# Designing a nanobody against a GIY-YIG nuclease family protein

The starting design is a 112-residue nanobody that rests mainly through CDR2 on a GIY-YIG nuclease family protein from Bacteroidota. Nothing here is measured: all structures and binding effects are computational predictions.

Target sequence: MKTKKELKDQYKQMEFPMGVFQVKCTVNEKVLVDNSVDIESKWNRHRMELKFGNHKNKDLQSDWNNYGEDKFVVETLSVLKKSEEENVNYNKELKALQNLIIEERKIENTY

Starting nanobody: EVQLVESGGGLVQAGGSLRLSCVASGINVSSNNLAWYRQPPGNERDWVATIILRIIRYADSVKGRFTVSRDNAKNTLYLQMNSLEPEDTATYYCWDKNNKIWGQGTLVTVSS

Folding the sequences together gives this model.
């Protein structure tokens, strides 16, 4: 059973999810690891770029074209919680978190 | 010159607590990628915890029992160890990943 504090924290995470995620090709298990202050928005940007054929990662674009959108999934790897402090550089913290997650999970099969 | 000096180790009974300190010079503990490692007798160094900016990560084996913190004014990194078990017996090292510098270590012995 979740406490009031846990429910409040869960609600905040649902509204403004930021963190580290990956776009995974289910055919070959290759991943593009990325981060964002708004994971959903960043995934939508990746998806639009892939649909229009102008994604900067050429290997990902090629696999997208060959296998189709339904072979790709997005997965959240870690959520970064908002700080109560002012003037937090979330982009710097997101980059640090991404590097930690890559090391912890030994993510090597990447685009 | 970067130096890391651990202290606070000693003999403690199972279930007990210890607080380790890592006093740094030549770096700022507020900004560097710092970690605690431990080396059990006759074994390799194992990762314990990492702190970078406000991100703190723990190995599964210590999660909930150990807490990393720092005091920026004293330029010191801490490891609070609670509910100690004999398997926590090790030499504990502070690590600065930015400069690739180890401290000399502090021995923790947890008696059964």
């Amino acid at each position: 059973m979740k406490t009031k504090k846990e429910l409040k924290d869960q609600y905040k995470q649902m509204e403004f999810p930021m963190g580290v995620f990956q776009v995974k090709c289910t055919v070959n298990e290759k991943v593009l690891v990325d981060n964002s202050v708004d994971i959903e928005s960043k995934w939508n940007r990746h998806r639009m770029e892939l649909k229009f054929g102008n994604h900067k990662n050429k290997d990902l674009q090629s696999d997208w074209n060959n296998y189709g959108e339904d072979k790709f999934v997005v997965e959240t790897l870690s959520v970064l919680k908002k700080s109560e402090e002012e003037n937090v550089n979330y982009n710097k913290e997101l980059k640090a978190l991404q590097n930690l997650i890559i090391e912890e999970r030994k993510i090597e099969n990447t685009y | 010159e970067v130096q890391l000096v651990e202290s606070g180790g000693g003999l403690v009974q199972a279930g007990g607590s210890l607080r380790l300190s890592c006093v740094a010079s030549g770096i700022n503990v507020s900004s560097n990628n710092l970690a605690w490692y431990r080396q059990p007798p006759g074994n390799e160094r194992d990762w314990v915890a990492t702190i970078i900016l406000r991100i703190i990560r723990y190995a599964d084996s210590v999660k909930g029992r150990f807490t990393v913190s720092r005091d920026n004014a004293k330029n010191t990194l801490y490891l609070q160890m609670n509910s100690l078990e004999p398997e926590d017996t090790a030499t504990y090292y502070c690590w600065d990943k930015n400069n690739k510098i180890w401290g000399q270590g502090t021995l923790v012995t947890v008696s059964s």

Numbering is sequential along each chain, with no antibody scheme, and mutations are always in the binder. Binder I55 lies against a helical surface formed by target E93, A96, L97 and L100. Beside it, binder I52 touches target A96, and binder L53 touches target K92 and E93. Three salt bridges flank this patch: binder R54 to target E93, binder R57 to target E104, and binder K97, in CDR3, to target E103. This design is the first lead, and each variant is made from and compared with the current lead.

1. The variant L to Y at position 53 shows no change in predicted affinity. The larger CDR2 side chain keeps leucine's contacts with target K92 and E93 and also reaches A96, but binder I55 loses target L100. The gain and loss may cancel, and the starting design stays the lead.

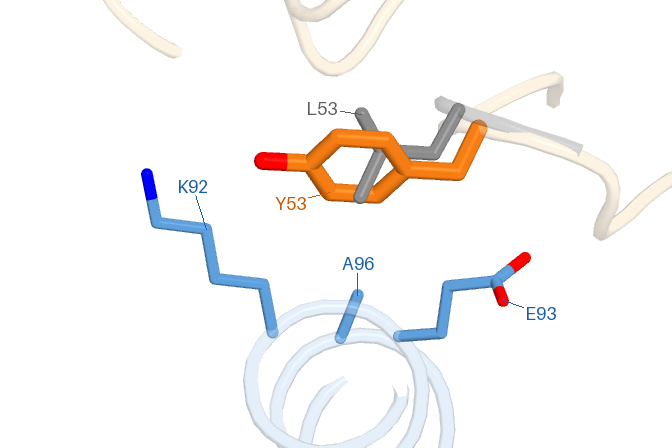
L to Y at position 53 beside target K92, E93 and A96, with the old side chain gray, the new one orange and target residues blue. Throughout, dashed lines are the polar contacts of just the one model drawn; the text goes by what most predictions agree on, which may be fewer bonds.

2. With R to F at position 57, the modelled interface is likely worse than the current lead's. Arginine pairs with target E104, whereas the phenylalanine variant cannot be placed reliably. A rigid, uncharged ring may be a poor fit beside that carboxylate. The mutation is dropped.

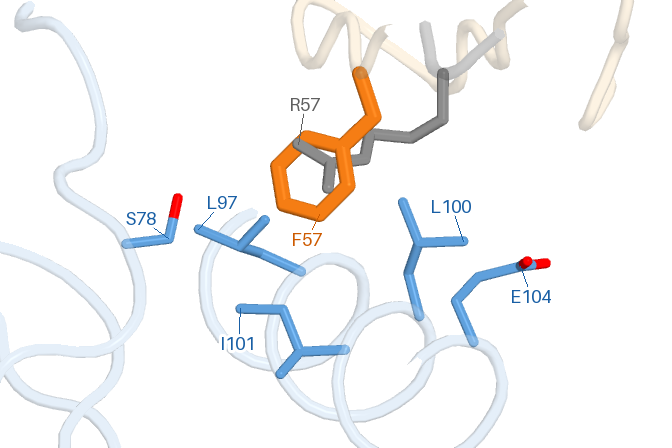
R to F at position 57, with target L97, L100, I101 and E104.

3. Under L to M at position 53 and R to L at position 57, predicted binding is essentially unaffected. Methionine keeps the contacts with target K92 and E93, while leucine trades the salt bridge for packing against target L100. Binder W47 and T50 pick up target E104 and L100 respectively, as I52 and I55 lose contacts. New packing apparently can offset the missing bridge, but neither mutation is kept.

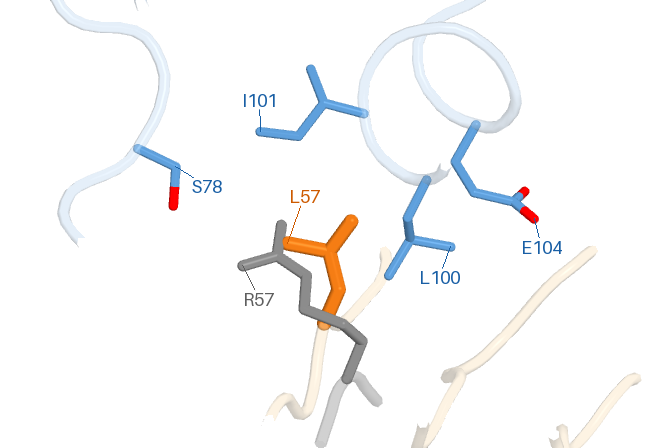
R to L at position 57, with target S78, L100, I101 and E104.

4. With I to L at position 52, L to Y at position 53 and K to Y at position 97, predicted affinity falls. The old residues touch target A96, K92 and E93 and bridge to E103; the variant has no dependable pose. Y53 alone is neutral, which points toward the other mutations or the combination. The lead stands.

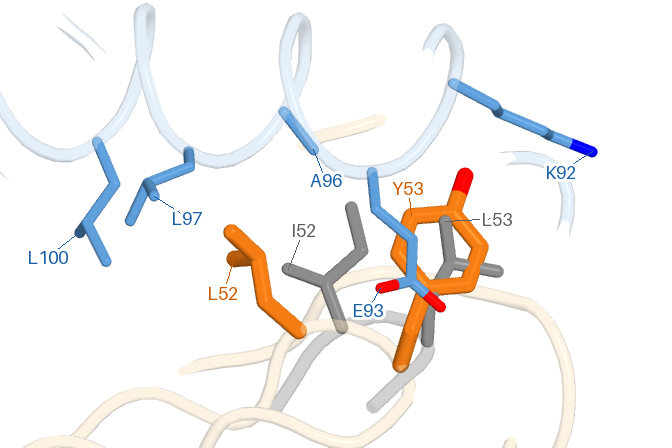
I to L at position 52 and L to Y at position 53, with target K92, E93, A96, L97 and L100.

5. The variant R to K at position 54 with I to V at position 55 gives a predicted loss in affinity, and its placement is uncertain. Lysine keeps the charge that pairs with target E93 but has fewer hydrogen-bonding options, and valine shortens the side chain lying on the helix. Their effects cannot be separated, and both are discarded.

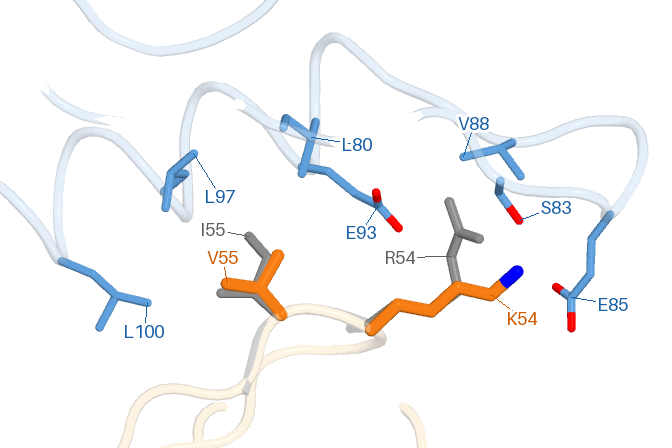
R to K at position 54 and I to V at position 55, laid onto the earlier design's pose, with target L80, E93, L97 and L100.

6. For N to P at position 33, I to L at position 52 and L to Y at position 53, the computed interface is likely poorer than the current lead's. Binder N33, in CDR1, has no stable contact to lose, and the variant gives no trustworthy pose. It shares L52 and Y53 with variant 4, so that pair may sit badly in this background. The lead is unchanged.

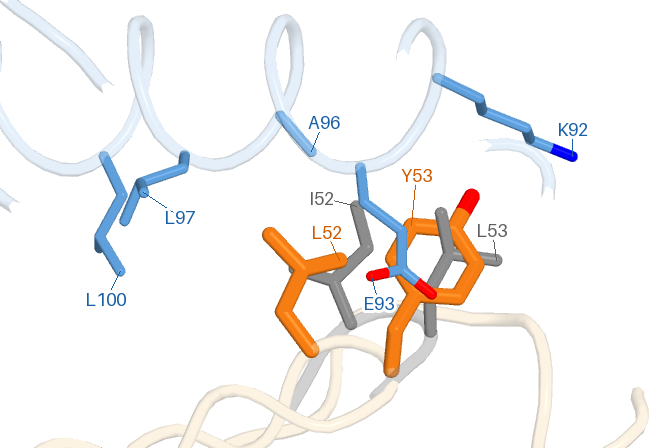
I to L at position 52 and L to Y at position 53, near target K92, E93, A96, L97 and L100.

7. Under N to P at position 33, L to Y at position 53 and I to E at position 56, predicted binding is better. Tyrosine again adds target A96, and binder T50 takes over target L100 from I55. Positions 33 and 56 make no consistent contact before or after, so the contacts do not fully explain the gain. Proline might stiffen CDR1, and glutamate might suit an exposed site. All three mutations enter the new lead.

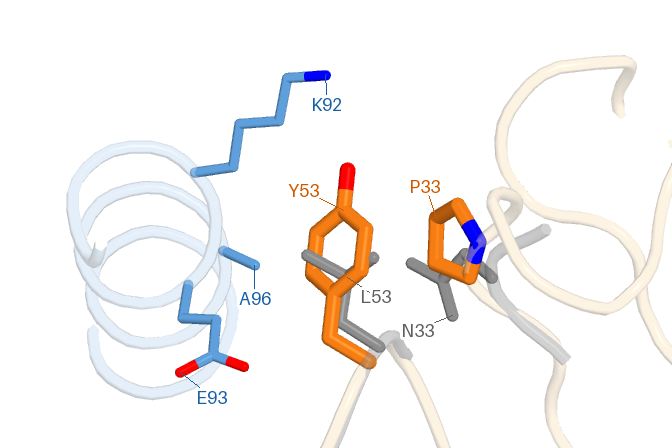
N to P at position 33 and L to Y at position 53, with target K92, E93 and A96.

8. With I to A at position 55, predicted affinity rises. Isoleucine touches target E93, A96 and L97, and alanine only L97, but the neighbors gain: binder T50 hydrogen-bonds to target E104, I52 reaches target L97 and R54 reaches target L80. Binder Y53 gives up target K92. Removing bulk seems to let CDR2 settle more snugly, and this variant becomes the lead.

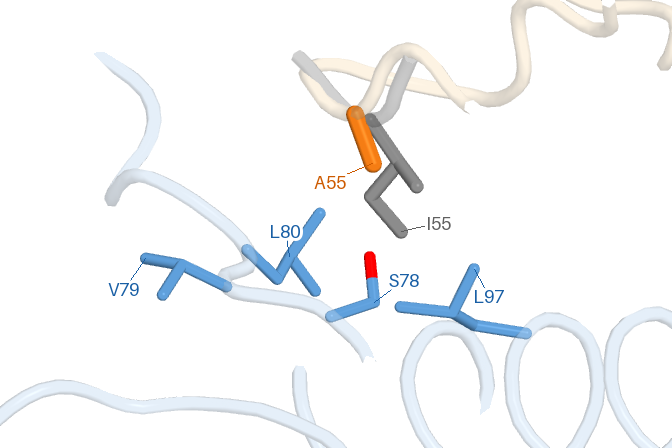
I to A at position 55, with the old binder laid onto the new pose, beside target S78, V79, L80 and L97.

9. The variant P to Q at position 33 with Y to L at position 53 brings a large predicted loss in affinity. It removes the ring lying on target E93 and A96 along with proline's backbone restraint, and no reliable pose remains. Either could matter, so the lead keeps both residues.

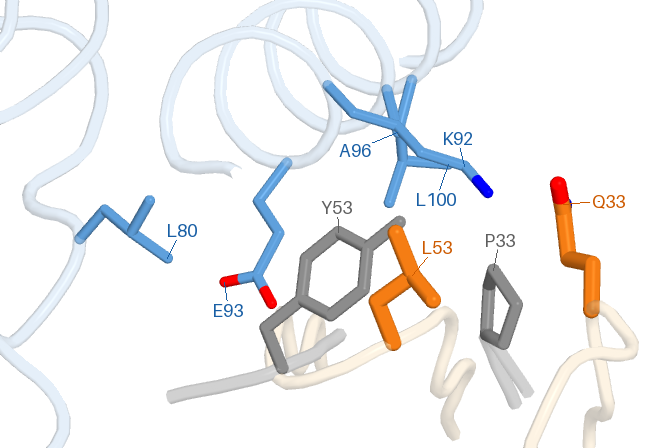
P to Q at position 33 and Y to L at position 53, with target E93, A96 and L100.

10. With I to V at position 52, R to Y at position 54 and K to L at position 97, the modelled interface is likely far worse, with no settled pose. In the current lead, binder R54 lies along target loop residues L80, K81 and S83, hydrogen-bonds to the K81 backbone and bridges to E93. Losing that network is a plausible cause, but the variant also shortens the side chain on target A96 and L97 and removes the bridge to E103. It is set aside.

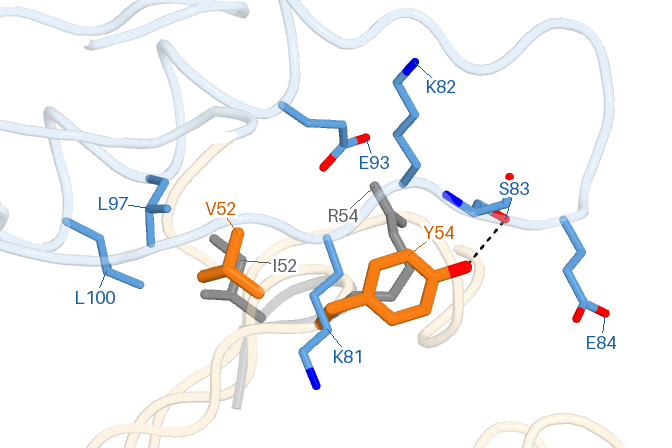
I to V at position 52 and R to Y at position 54, with target K81, S83, E93 and L97.

11. Under K to Y at position 97, predicted binding is about the same. Tyrosine keeps lysine's packing against target L100 but gives up the salt bridge to E103, which therefore looks dispensable. The lead retains lysine.

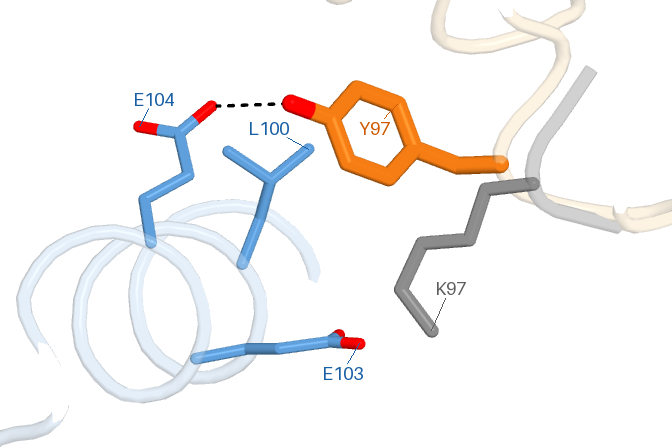
K to Y at position 97, with target L100, E103 and E104.

12. With R to E at position 54 and R to W at position 57, predicted affinity falls sharply, and the binder cannot be placed with confidence. In the lead, R57 bridges to target E104, touches I101 and hydrogen-bonds to the backbone of strand residue L77, despite the like charge of target R105 nearby. Tryptophan cannot supply that bridge, and glutamate at position 54 would probably repel target E93. Both arginines stay.

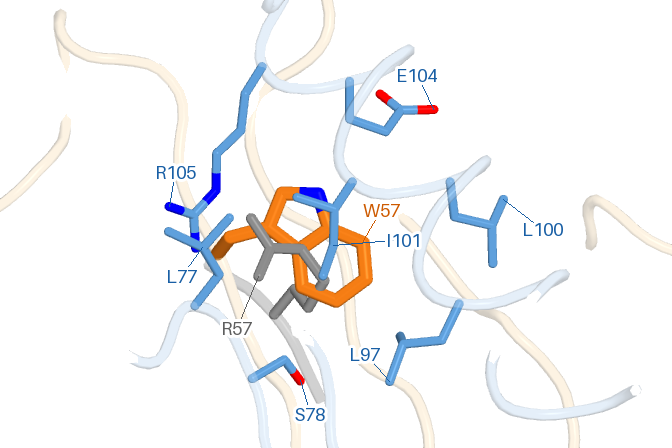
R to W at position 57, with target L77, I101, E104 and R105.

13. The variant T to N at position 50 with A to H at position 55 shows a large predicted loss in affinity. Asparagine keeps the hydrogen bond to target E104 but loses L100, which binder I52 picks up. Histidine leaves target L97 and only grazes V79 and L80. Binder R54 also loses target L80, and R57 loses target L77 and I101. The histidine may wedge CDR2 away, though it is not tested alone. Neither mutation is kept.

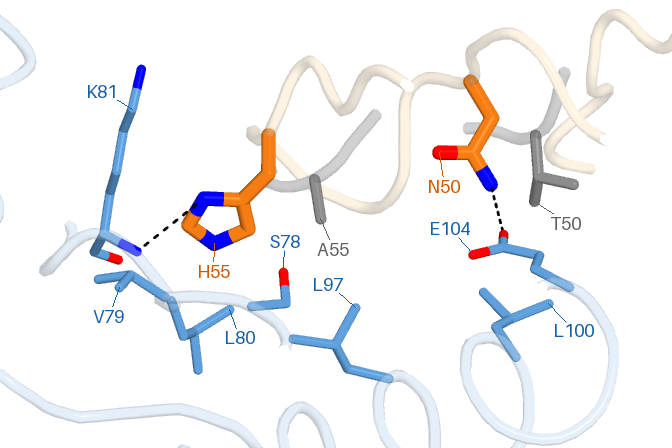
T to N at position 50 and A to H at position 55, with target V79, L80, L97, L100 and E104.

14. For Y to L at position 58, the computed interface is likely equal to the current lead's. Neither side chain at this CDR2 position contacts the target consistently, and a new contact between binder I52 and target L100 brings no clear benefit. The lead stays as it is.

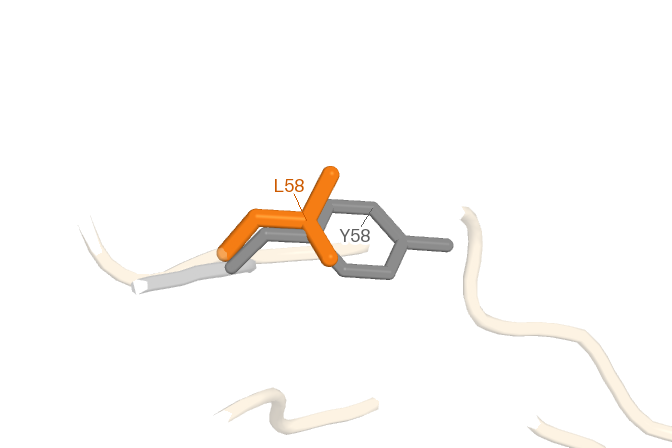
Y to L at position 58, with no target residue close enough to draw.

15. Under R to M at position 54, predicted binding is much worse, and the pose becomes uncertain. Methionine is long and flexible, but its side chain can neither pair with target E93 nor donate a hydrogen bond to the K81 backbone. This single mutation suggests that arginine's polar tip matters, and R54 stays.

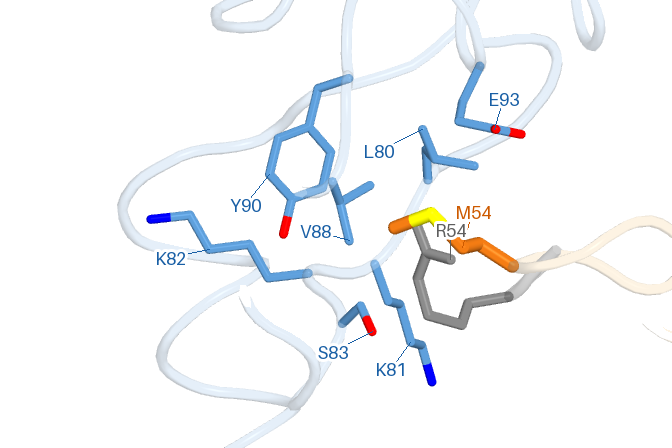
R to M at position 54, with target L80, K81, S83 and E93.

16. With Y to E at position 53, A to T at position 55 and R to K at position 57, predicted affinity drops steeply, leaving no convincing pose. Glutamate replaces a ring with negative charge beside target E93, threonine adds bulk near target L97, and lysine may not span target L77 and E104 as arginine does. Any of these could contribute, and all are dropped.

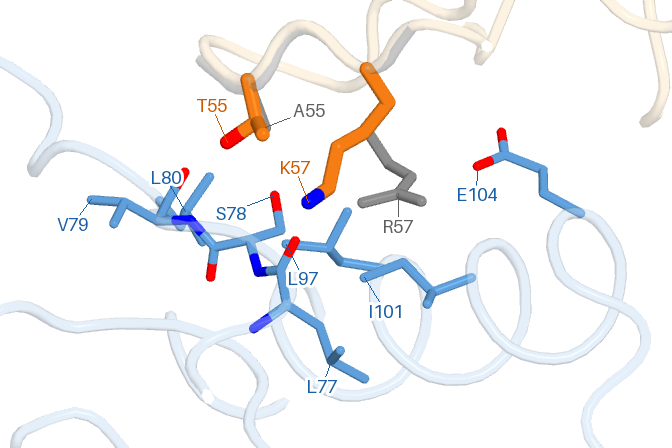
A to T at position 55 and R to K at position 57, laid onto the earlier design's pose, with target L77, L97 and E104.

17. The variant I to L at position 52 with K to Y at position 97 gives a predicted gain in affinity. Leucine adds target L100 to the contacts with A96 and L97. Tyrosine lies against target L100 and E104 and hydrogen-bonds to E104, while binder K100 takes over the bridge to target E103. Binder P33 gains target L100, T50 shifts its packing from target L100 to E104, and Y53 loses target A96. Since Y97 alone is neutral, L52 appears to make the difference, perhaps in cooperation with it. The same residues appear in variant 4, so the background evidently matters. This becomes the lead.

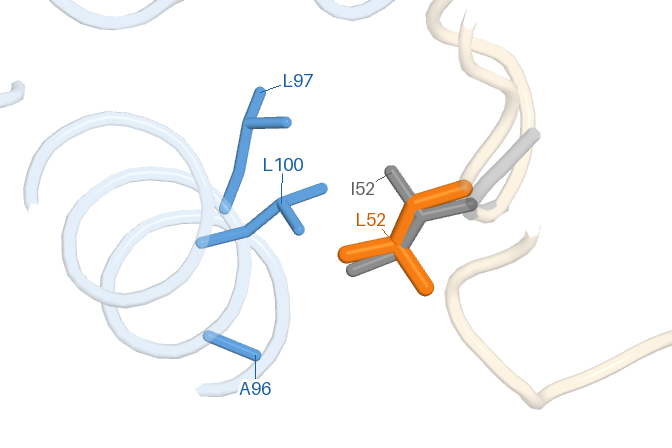
I to L at position 52, with target A96, L97 and L100.

18. With N to D at position 28 and Y to L at position 58, the modelled interface is likely better than the current lead's. Neither position touches the target steadily before or after, so contacts do not explain the gain. L58 alone is neutral on the previous lead, which hints at the new charge in CDR1 without isolating it. Both mutations are kept.

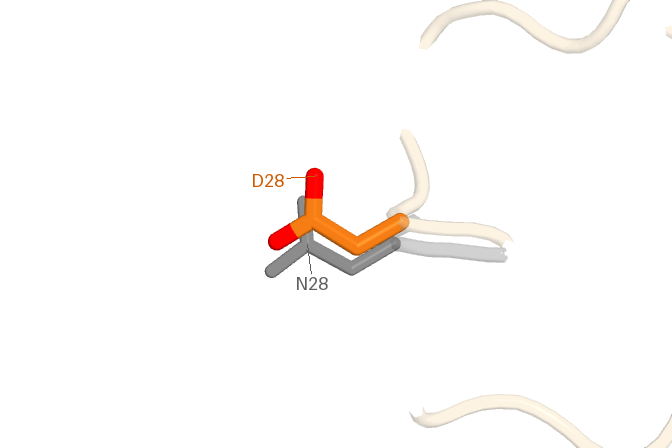
N to D at position 28, with no target residue close enough to draw.

Variant 18 is the best design overall. It is predicted to bind far better than the start, with a confidently modelled interface, and it carries the new residues D28, P33, L52, Y53, A55, E56, L58 and Y97.

Final nanobody: EVQLVESGGGLVQAGGSLRLSCVASGIDVSSNPLAWYRQPPGNERDWVATILYRAERLADSVKGRFTVSRDNAKNTLYLQMNSLEPEDTATYYCWDYNNKIWGQGTLVTVSS

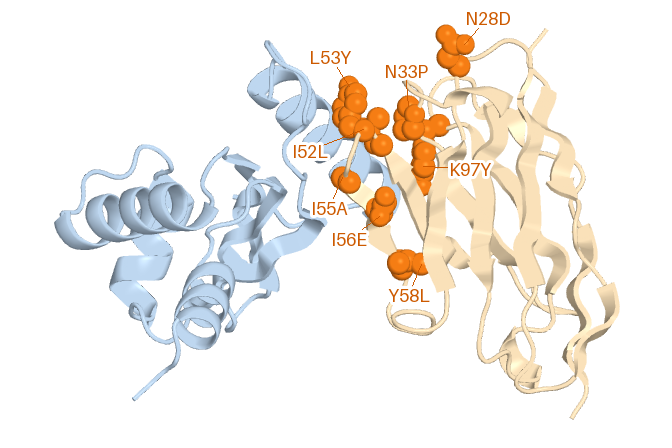
The whole final complex, with the target pale blue, the binder pale orange and side chains that differ from the start shown as orange spheres.

The predictions favor a nonpolar center on target A96, L97 and L100, flanked by polar anchors. In the binder, that means leucine at position 52 once its surroundings suit it, a small alanine at 55 against target L80 and L97, tyrosine at 53 over target E93 and A96, and proline at 33 against target L100. Arginine at 54 ties target E93 to the loop around K81, and every variant replacing it is predicted to bind worse. Target E104 takes a salt bridge from binder R57 and hydrogen bonds from T50, Y97 and framework residue W47, while binder K100 pairs with target E103.

The predictions argue against losing R54, placing a bulky side chain at 55 or putting an aromatic ring at 57, and, less firmly, against acidic residues facing target E93. They also favor judging each mutation in its background, since a change that is neutral or unhelpful in one design can belong to a better one later.